# Nanobody variants against a Bacillaceae ABM domain protein

A glutamate projected from a helix of the target, with a lysine beside it and hydrophobic side chains nearby. This was the site the nanobody faced on an ABM domain-containing protein from Bacillaceae. All the structures and outcomes here came from computation, and none was measured in an experiment.

Target sequence: MLIIHAKSFVKPEFKEEYLEKVNVMIAGSRKEEGNVSYSLFQDTENENAFMMVEVWRDAEAVALHEKSDHFVQFVTNAKEFFSAPLELKVFAGEEAKLS

Starting nanobody: EVQLLESGGGEVQPGGSLRLSCAASGFTTLPLYASWYRQAPGKQREWVSIIYLLGETDYAESVKGRFTISRDNAKNTLYLQMSSLRAEDTAVYYCARALFAVYDGDEDGWYYWGQGTLVTVKP

Predicted complex (target, then binder):
């Protein structure tokens, strides 16, 4: 299982458009068979910083996501929204059992 | 300044092998996407291969099984190992790189391109 943290820094004047476009990407990503979860979070200490927390079954699932229409459509315009480069971290692991 | 430099082209006989390299410099962050394209004389540039964020690869049908894309992220270098070369593989080979989302590339605004390296497969 792969966990992706994609941290975005959004220009204040583009925040509303960013949220509109990213919601389209979220909806598409959640329909992908290899997606376990896909959720956007806002930093409580910086209202213009957002984190996409993604869980994927494997690297093939991520590659299919990167080819998807919703991904390609989003990234085509993404440079207009961001005030700084994307910060990306990928973790490999499994959900720990609680017991 | 961001630059891509291809190397490793040259003349080979049919059935021969070459390894192309693409060294990237001037990037402040590691490129997430890397691909090879080629342009034969009198033809449009065509896609050859891509390596995705996590190392998955894909190939044009015409080169599948003969070419292998790989990368060394520590050296910021992309490779194309070419085997079983044919006359129709004669072309200028270009590497292309893009960062995720916040990147000022070319070709539809996505990629930085190298200058190309010529591969000639003799008849």
């Amino acid at each position: 299982m792969l966990i992706i943290h994609a941290k975005s820094f959004v220009k204040p004047e583009f925040k509303e458009e960013y949220l509109e476009k990213v919601n389209v990407m979220i909806a598409g990503s959640r329909k992908e068979e290899g997606n376990v979860s896909y959720s956007l979070f806002q930093d409580t200490e910086n209202e213009n910083a957002f984190m996409m927390v993604e869980v994927w079954r494997d690297a093939e699932a991520v590659a299919l996501h990167e080819k998807s229409d919703h991904f390609v459509q989003f990234v085509t315009n993404a440079k207009e929204f961001f005030s700084a480069p994307l910060e990306l971290k990928v973790f490999a692991g499994e959900e720990a059992k609680l017991s | 300044e961001v630059q891509l430099l291809e190397s490793g082209g040259g003349e080979v006989q049919p059935g021969g092998s070459l390894r192309l390299s693409c060294a990237a410099s001037g990037f402040t962050t590691l490129p997430l996407y890397a691909s090879w394209y080629r342009q034969a004389p009198g033809k449009q540039r065509e896609w050859v291969s891509i390596i995705y964020l996590l190392g998955e690869t894909d190939y044009a049908e015409s080169v599948k099984g003969r070419f292998t894309i790989s990368r060394d992220n520590a050296k910021n270098t992309l490779y194309l190992q070419m085997s079983s070369l044919r006359a129709e593989d004669t072309a200028v080979y270009y590497c292309a790189r893009a960062l995720f989302a916040v990147y000022d590339g070319d070709e539809d605004g996505w990629y930085y391109w190298g200058q190309g390296t010529l591969v000639t497969v003799k008849p």

Residues were numbered sequentially along each chain, without an antibody numbering scheme, making that target glutamate Glu66. Each variant was built on and compared with the baseline, the best design up to that point.

1. Tyr52Trp/Asp58Tyr changed the binder's CDR2, where Tyr52 lay against target Glu66 and Lys67, and Asp58 formed a salt bridge with that lysine. The pair was computed to be unfavorable. No reliable pose emerged, so added bulk and lost charge were only possible explanations, and neither mutation could be blamed alone.

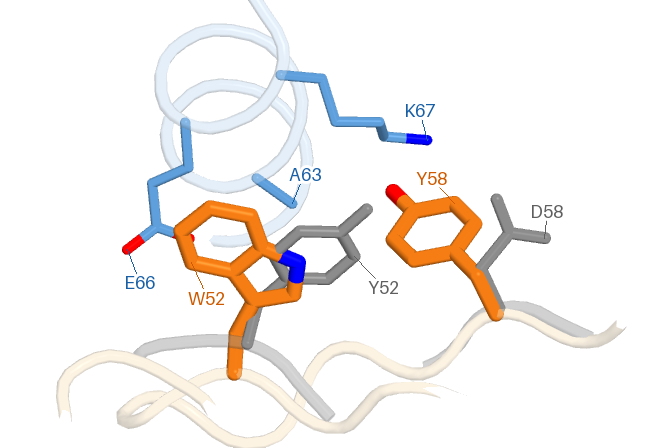
Tyr52Trp/Asp58Tyr laid onto the earlier pose, with old side chains gray, new ones orange, and target Ala63, Glu66 and Lys67 blue. Only one of the repeated predictions is pictured each time, with dashes for its possible hydrogen bonds; a bond that most other predictions lack is treated as absent in the text.

2. Tyr52Ala removed the ring that touched target Glu66 and Lys67, leaving binder Asp58 alone. This variant was predicted to bind more weakly. Its pose was also uncertain, but a methyl group presumably could not cover the surface that the ring had.

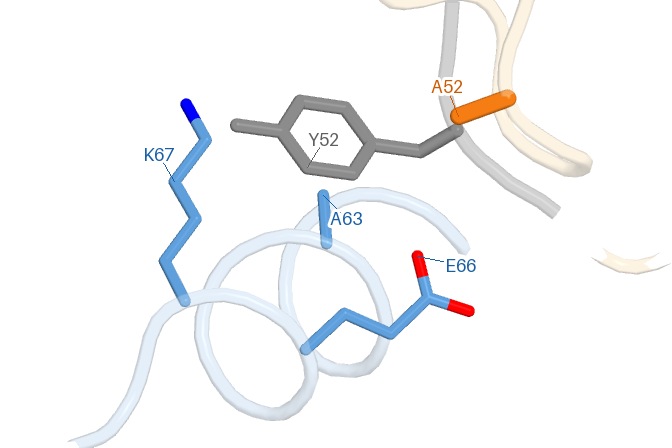
Tyr52Ala beside target Ala63, Glu66 and Lys67.

3. Ala101Pro altered a CDR3 residue that only grazed target Val75. It brought a predicted gain and entered the baseline. The proline rested on target Phe71, binder Tyr103 gained a hydrogen bond to the target's Glu66 backbone, and binder Asp106 and Trp110 engaged target Lys79. Proline restricts the backbone, so it may have shaped the loop while adding nonpolar contact.

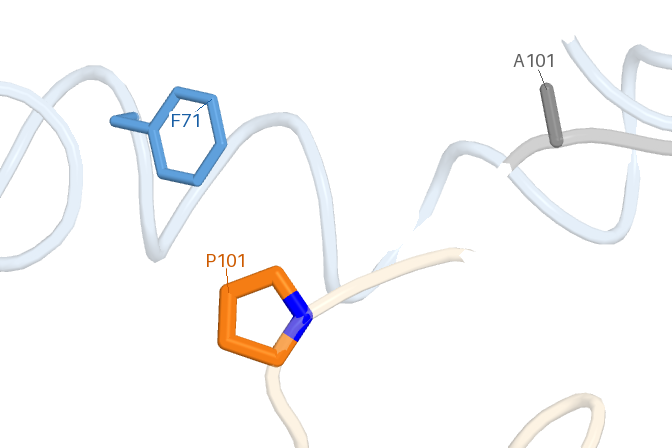
Ala101Pro near target Phe71, with the old binder laid onto the new pose.

4. Leu99Asp/Trp110Phe replaced a CDR3 leucine that touched target Pro85 and a tryptophan that touched target Lys79, Phe82 and Pro85. Predicted affinity hardly moved, and the baseline stayed. Asp99 still met the proline, while Phe110 had no lasting contact. Binder Tyr103 shifted its hydrogen bond from target Glu66 to Thr76, one of several changes that may have offset each other.

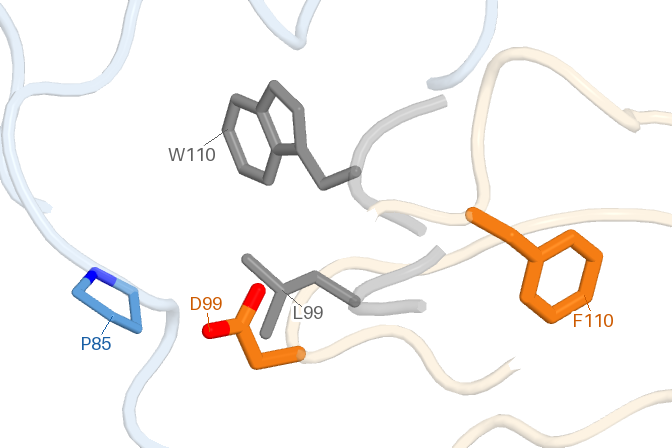
Leu99Asp/Trp110Phe with target Pro85, the old binder laid onto the new pose.

5. Leu99Trp/Tyr111Asp enlarged the CDR3 residue on target Pro85 and replaced a tyrosine that had no consistent partner. The combination was expected to enhance affinity, and both mutations were carried forward. Trp99 lay on the proline and Asp111 formed a salt bridge with target Lys79, while binder Asp106 lost its own bridge and Trp110 lost packing. Either the broader ring or the new charge could have helped.

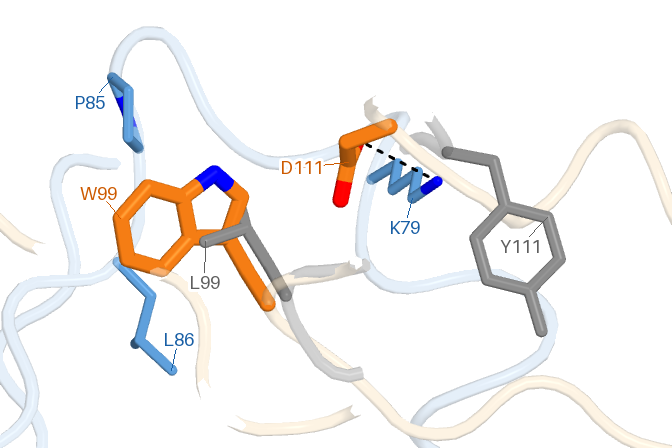
Leu99Trp/Tyr111Asp with target Lys79, Pro85 and Leu86.

6. Tyr52Gln put a flexible amide in place of the CDR2 ring on target Glu66 and Lys67. The result was a predicted loss. Glutamine found no stable partner, and the backbone of binder Leu53 lost a hydrogen bond to target Glu66, suggesting that the ring also helped position its neighbor.

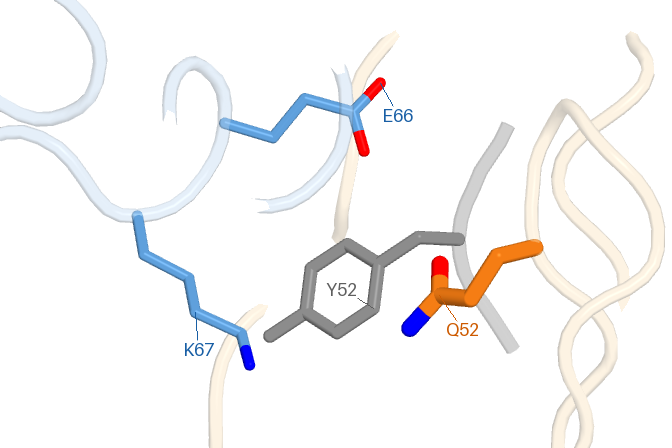
Tyr52Gln beside target Glu66 and Lys67.

7. Tyr52Thr exchanged the same ring over target Glu66 and Lys67 for a short, branched side chain. This variant was predicted to bind much more weakly. Threonine made no sustained contact, and the hydrogen bond from binder Leu53 disappeared again. A hydroxyl apparently could not stand in for the ring's reach and surface.

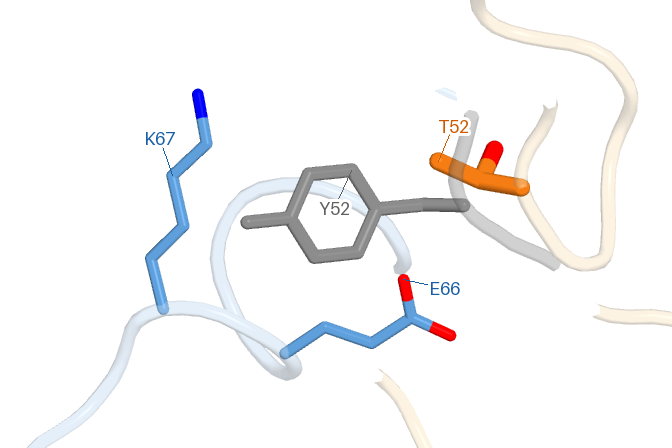
Tyr52Thr beside target Glu66 and Lys67.

8. Tyr33Asn shortened a CDR1 residue that both pressed against target Glu66 and hydrogen-bonded to it. A large predicted loss followed. Asparagine scarcely reached the glutamate, binder Leu53 lost its hydrogen bond, and binder Phe100 left target Ala78. Although an amide can donate hydrogen bonds, this one was probably too short.

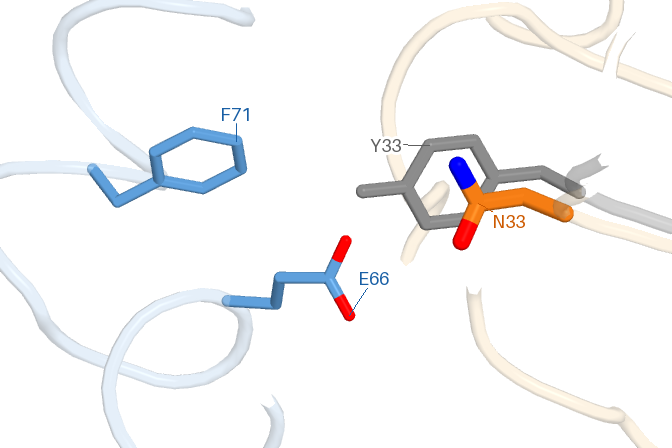
Tyr33Asn with target Glu66 and Phe71.

9. Trp99Phe reduced the size of the CDR3 ring on target Pro85. It was computed to be about neutral, and the baseline kept tryptophan. Phenylalanine held the same contact, so a single ring seemed enough to cover the proline.

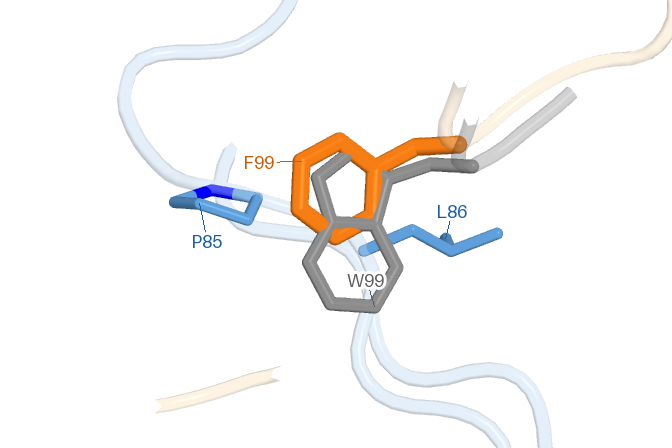
Trp99Phe near target Pro85 and Leu86.

10. Trp110Phe, now on its own, changed a CDR3 residue that by this stage only brushed target Lys79. The mutation was expected to reduce affinity. Phenylalanine had no persistent contact, and binder Tyr103 came away from target Val75. The contacts did not readily explain why it was costly here when the pair in variant 4 was neutral.

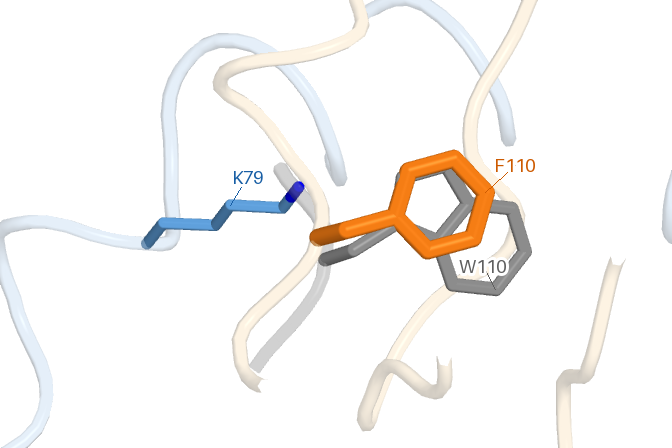
Trp110Phe near target Lys79.

11. Leu53Ala/Trp110Ser trimmed residues in CDR2 and CDR3. The leucine had rested on target Leu88 and bonded through its backbone to target Glu66, while the tryptophan skimmed target Lys79. Together the mutations were computed to be strongly unfavorable. Ala53 lost the hydrogen bond and most of the packing, and Ser110 remained marginal. Lost hydrophobic contact was a plausible cause, but position 110 could have contributed too.

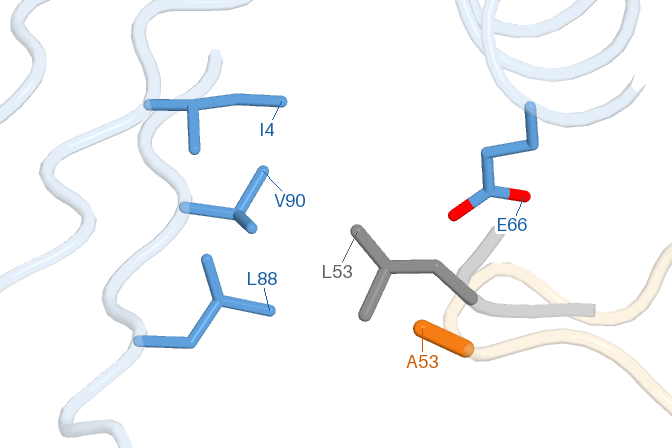
Leu53Ala with target Ile4, Glu66, Leu88 and Val90.

12. Tyr33Phe/Asp108Thr removed the hydroxyl from the CDR1 tyrosine bonded to target Glu66 and changed a CDR3 aspartate at the fringe of target Lys79. Weaker binding was predicted. Phe33 made no hydrogen bond and hardly touched the glutamate, while Thr108 stayed peripheral. The missing hydroxyl was the likelier cause, though it was not tested alone.

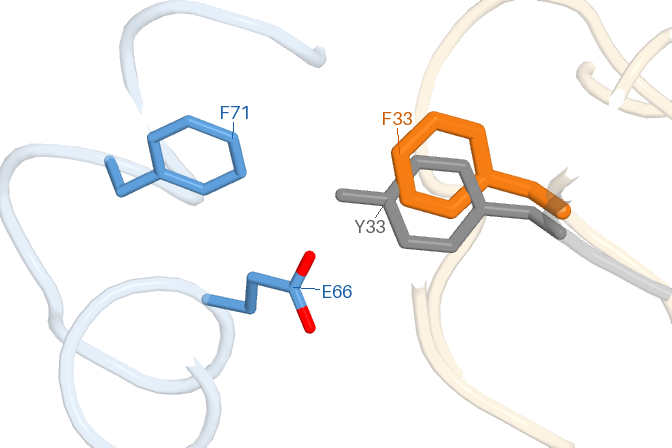
Tyr33Phe with target Glu66 and Phe71.

13. Asp111Tyr restored the original CDR3 tyrosine in place of the salt bridge to target Lys79. Expected affinity was essentially unchanged, so aspartate stayed in the baseline. Tyrosine only grazed the lysine, but a bridge between binder Asp58 and target Lys67 appeared among other shifts. The Asp111 bridge thus seemed dispensable, pointing to Leu99Trp as the main contributor in variant 5.

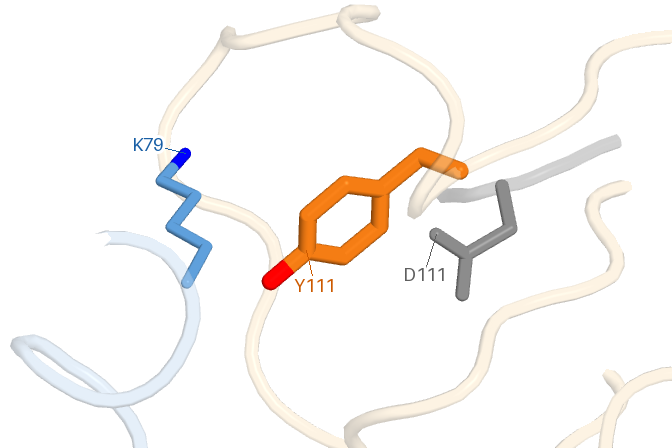
Asp111Tyr near target Lys79.

14. Tyr103Arg replaced a CDR3 ring that lay across target Val72 and Val75 and hydrogen-bonded to the Glu66 backbone. It was computed to be unfavorable. Arginine kept the contact with target Val72 and formed a salt bridge with target Asp69, which apparently did not repay the lost packing and hydrogen bond.

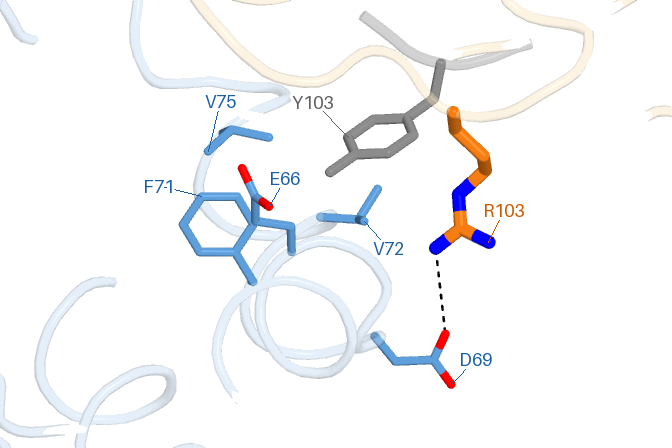
Tyr103Arg among target Glu66, Asp69, Phe71, Val72 and Val75.

15. Tyr52Asn placed a short amide where the CDR2 ring met target Glu66 and Lys67. It was expected to reduce affinity sharply. Asparagine held no steady contact, and binder Leu53 again lost its hydrogen bond. As with the other smaller replacements, the likely problem was the absence of a broad ring against the helix.

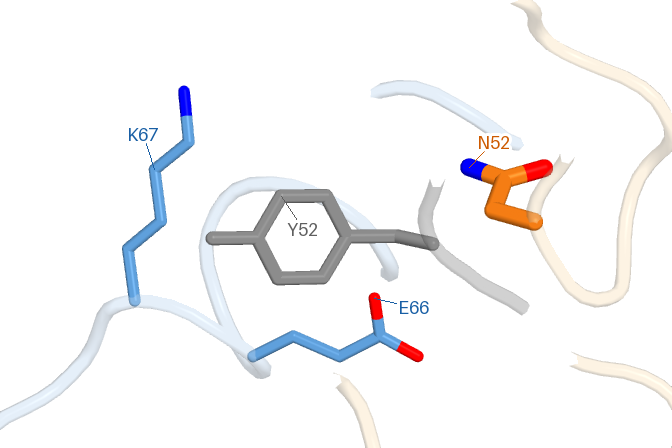
Tyr52Asn beside target Glu66 and Lys67.

16. Glu56Ser removed a CDR2 carboxylate that formed a salt bridge with target Lys67, from a side chain that also touched target Ala63. The variant was predicted to bind more tightly and became the baseline. Serine only brushed target Ala63 and Glu66, while the lysine paired with binder Asp58 and left binder Tyr52. Perhaps the two acids had competed for one lysine, and Asp58 was the better placed.

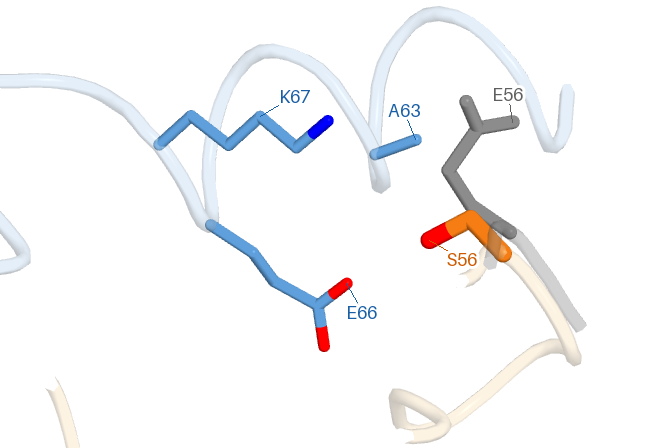
Glu56Ser with target Ala63, Glu66 and Lys67.

17. Trp99Tyr put a phenol ring at the CDR3 position covering target Pro85. No appreciable change in affinity was predicted, and tryptophan was retained. Tyrosine kept the proline contact, and binder Tyr52 regained target Lys67. The aromatic residues appeared interchangeable here, probably because each offered a flat face.

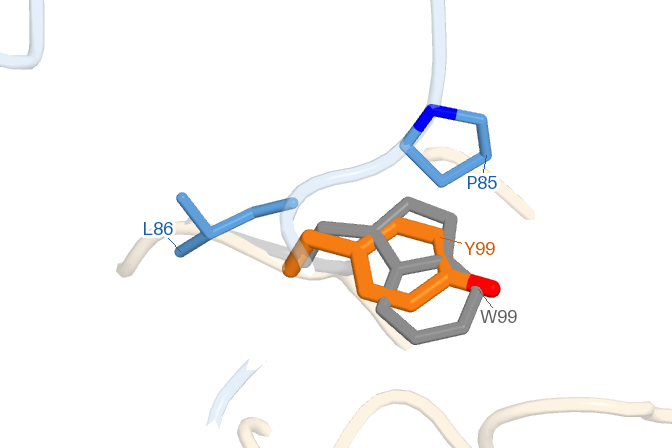
Trp99Tyr near target Pro85 and Leu86.

The best design overall was variant 16, which carried Glu56Ser/Leu99Trp/Ala101Pro/Tyr111Asp. It was predicted to bind far more tightly than the start, and its interface was modelled with confidence.

Final nanobody: EVQLLESGGGEVQPGGSLRLSCAASGFTTLPLYASWYRQAPGKQREWVSIIYLLGSTDYAESVKGRFTISRDNAKNTLYLQMSSLRAEDTAVYYCARAWFPVYDGDEDGWDYWGQGTLVTVKP

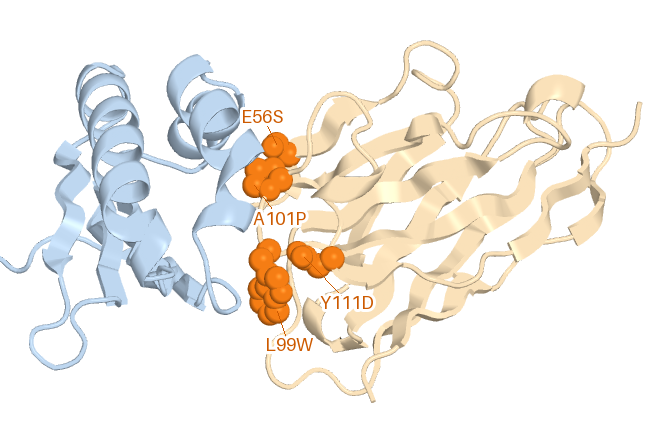
The whole final complex, with the target pale blue, the binder pale orange, and side chains that differ from the start as orange spheres.

The predictions favored a binder that surrounded target Glu66. Binder Tyr33 supplied a hydrogen bond and packing, Tyr52 a ring, Leu53 a backbone hydrogen bond, and Tyr103 a bond to the glutamate's backbone. Nonpolar side chains covered the surroundings: binder Leu53 met target Leu88, Leu54 met target Ala59, Val62 and Val90, and Phe100 met target Val75, Ala78, Phe82 and Leu86, although positions 54 and 100 were never varied.

Elsewhere in the binder, the predictions favored proline at 101 against target Phe71 and Val75, an aromatic ring at 99 over target Pro85, and serine at 56, with Asp58 left to pair with target Lys67. Position 111 accepted aspartate or tyrosine, and tryptophan was the safer choice at 110. The predictions argued against shrinking Tyr52, replacing Tyr33, trimming Leu53 and Trp110 together, or trading the Tyr103 ring for a salt bridge.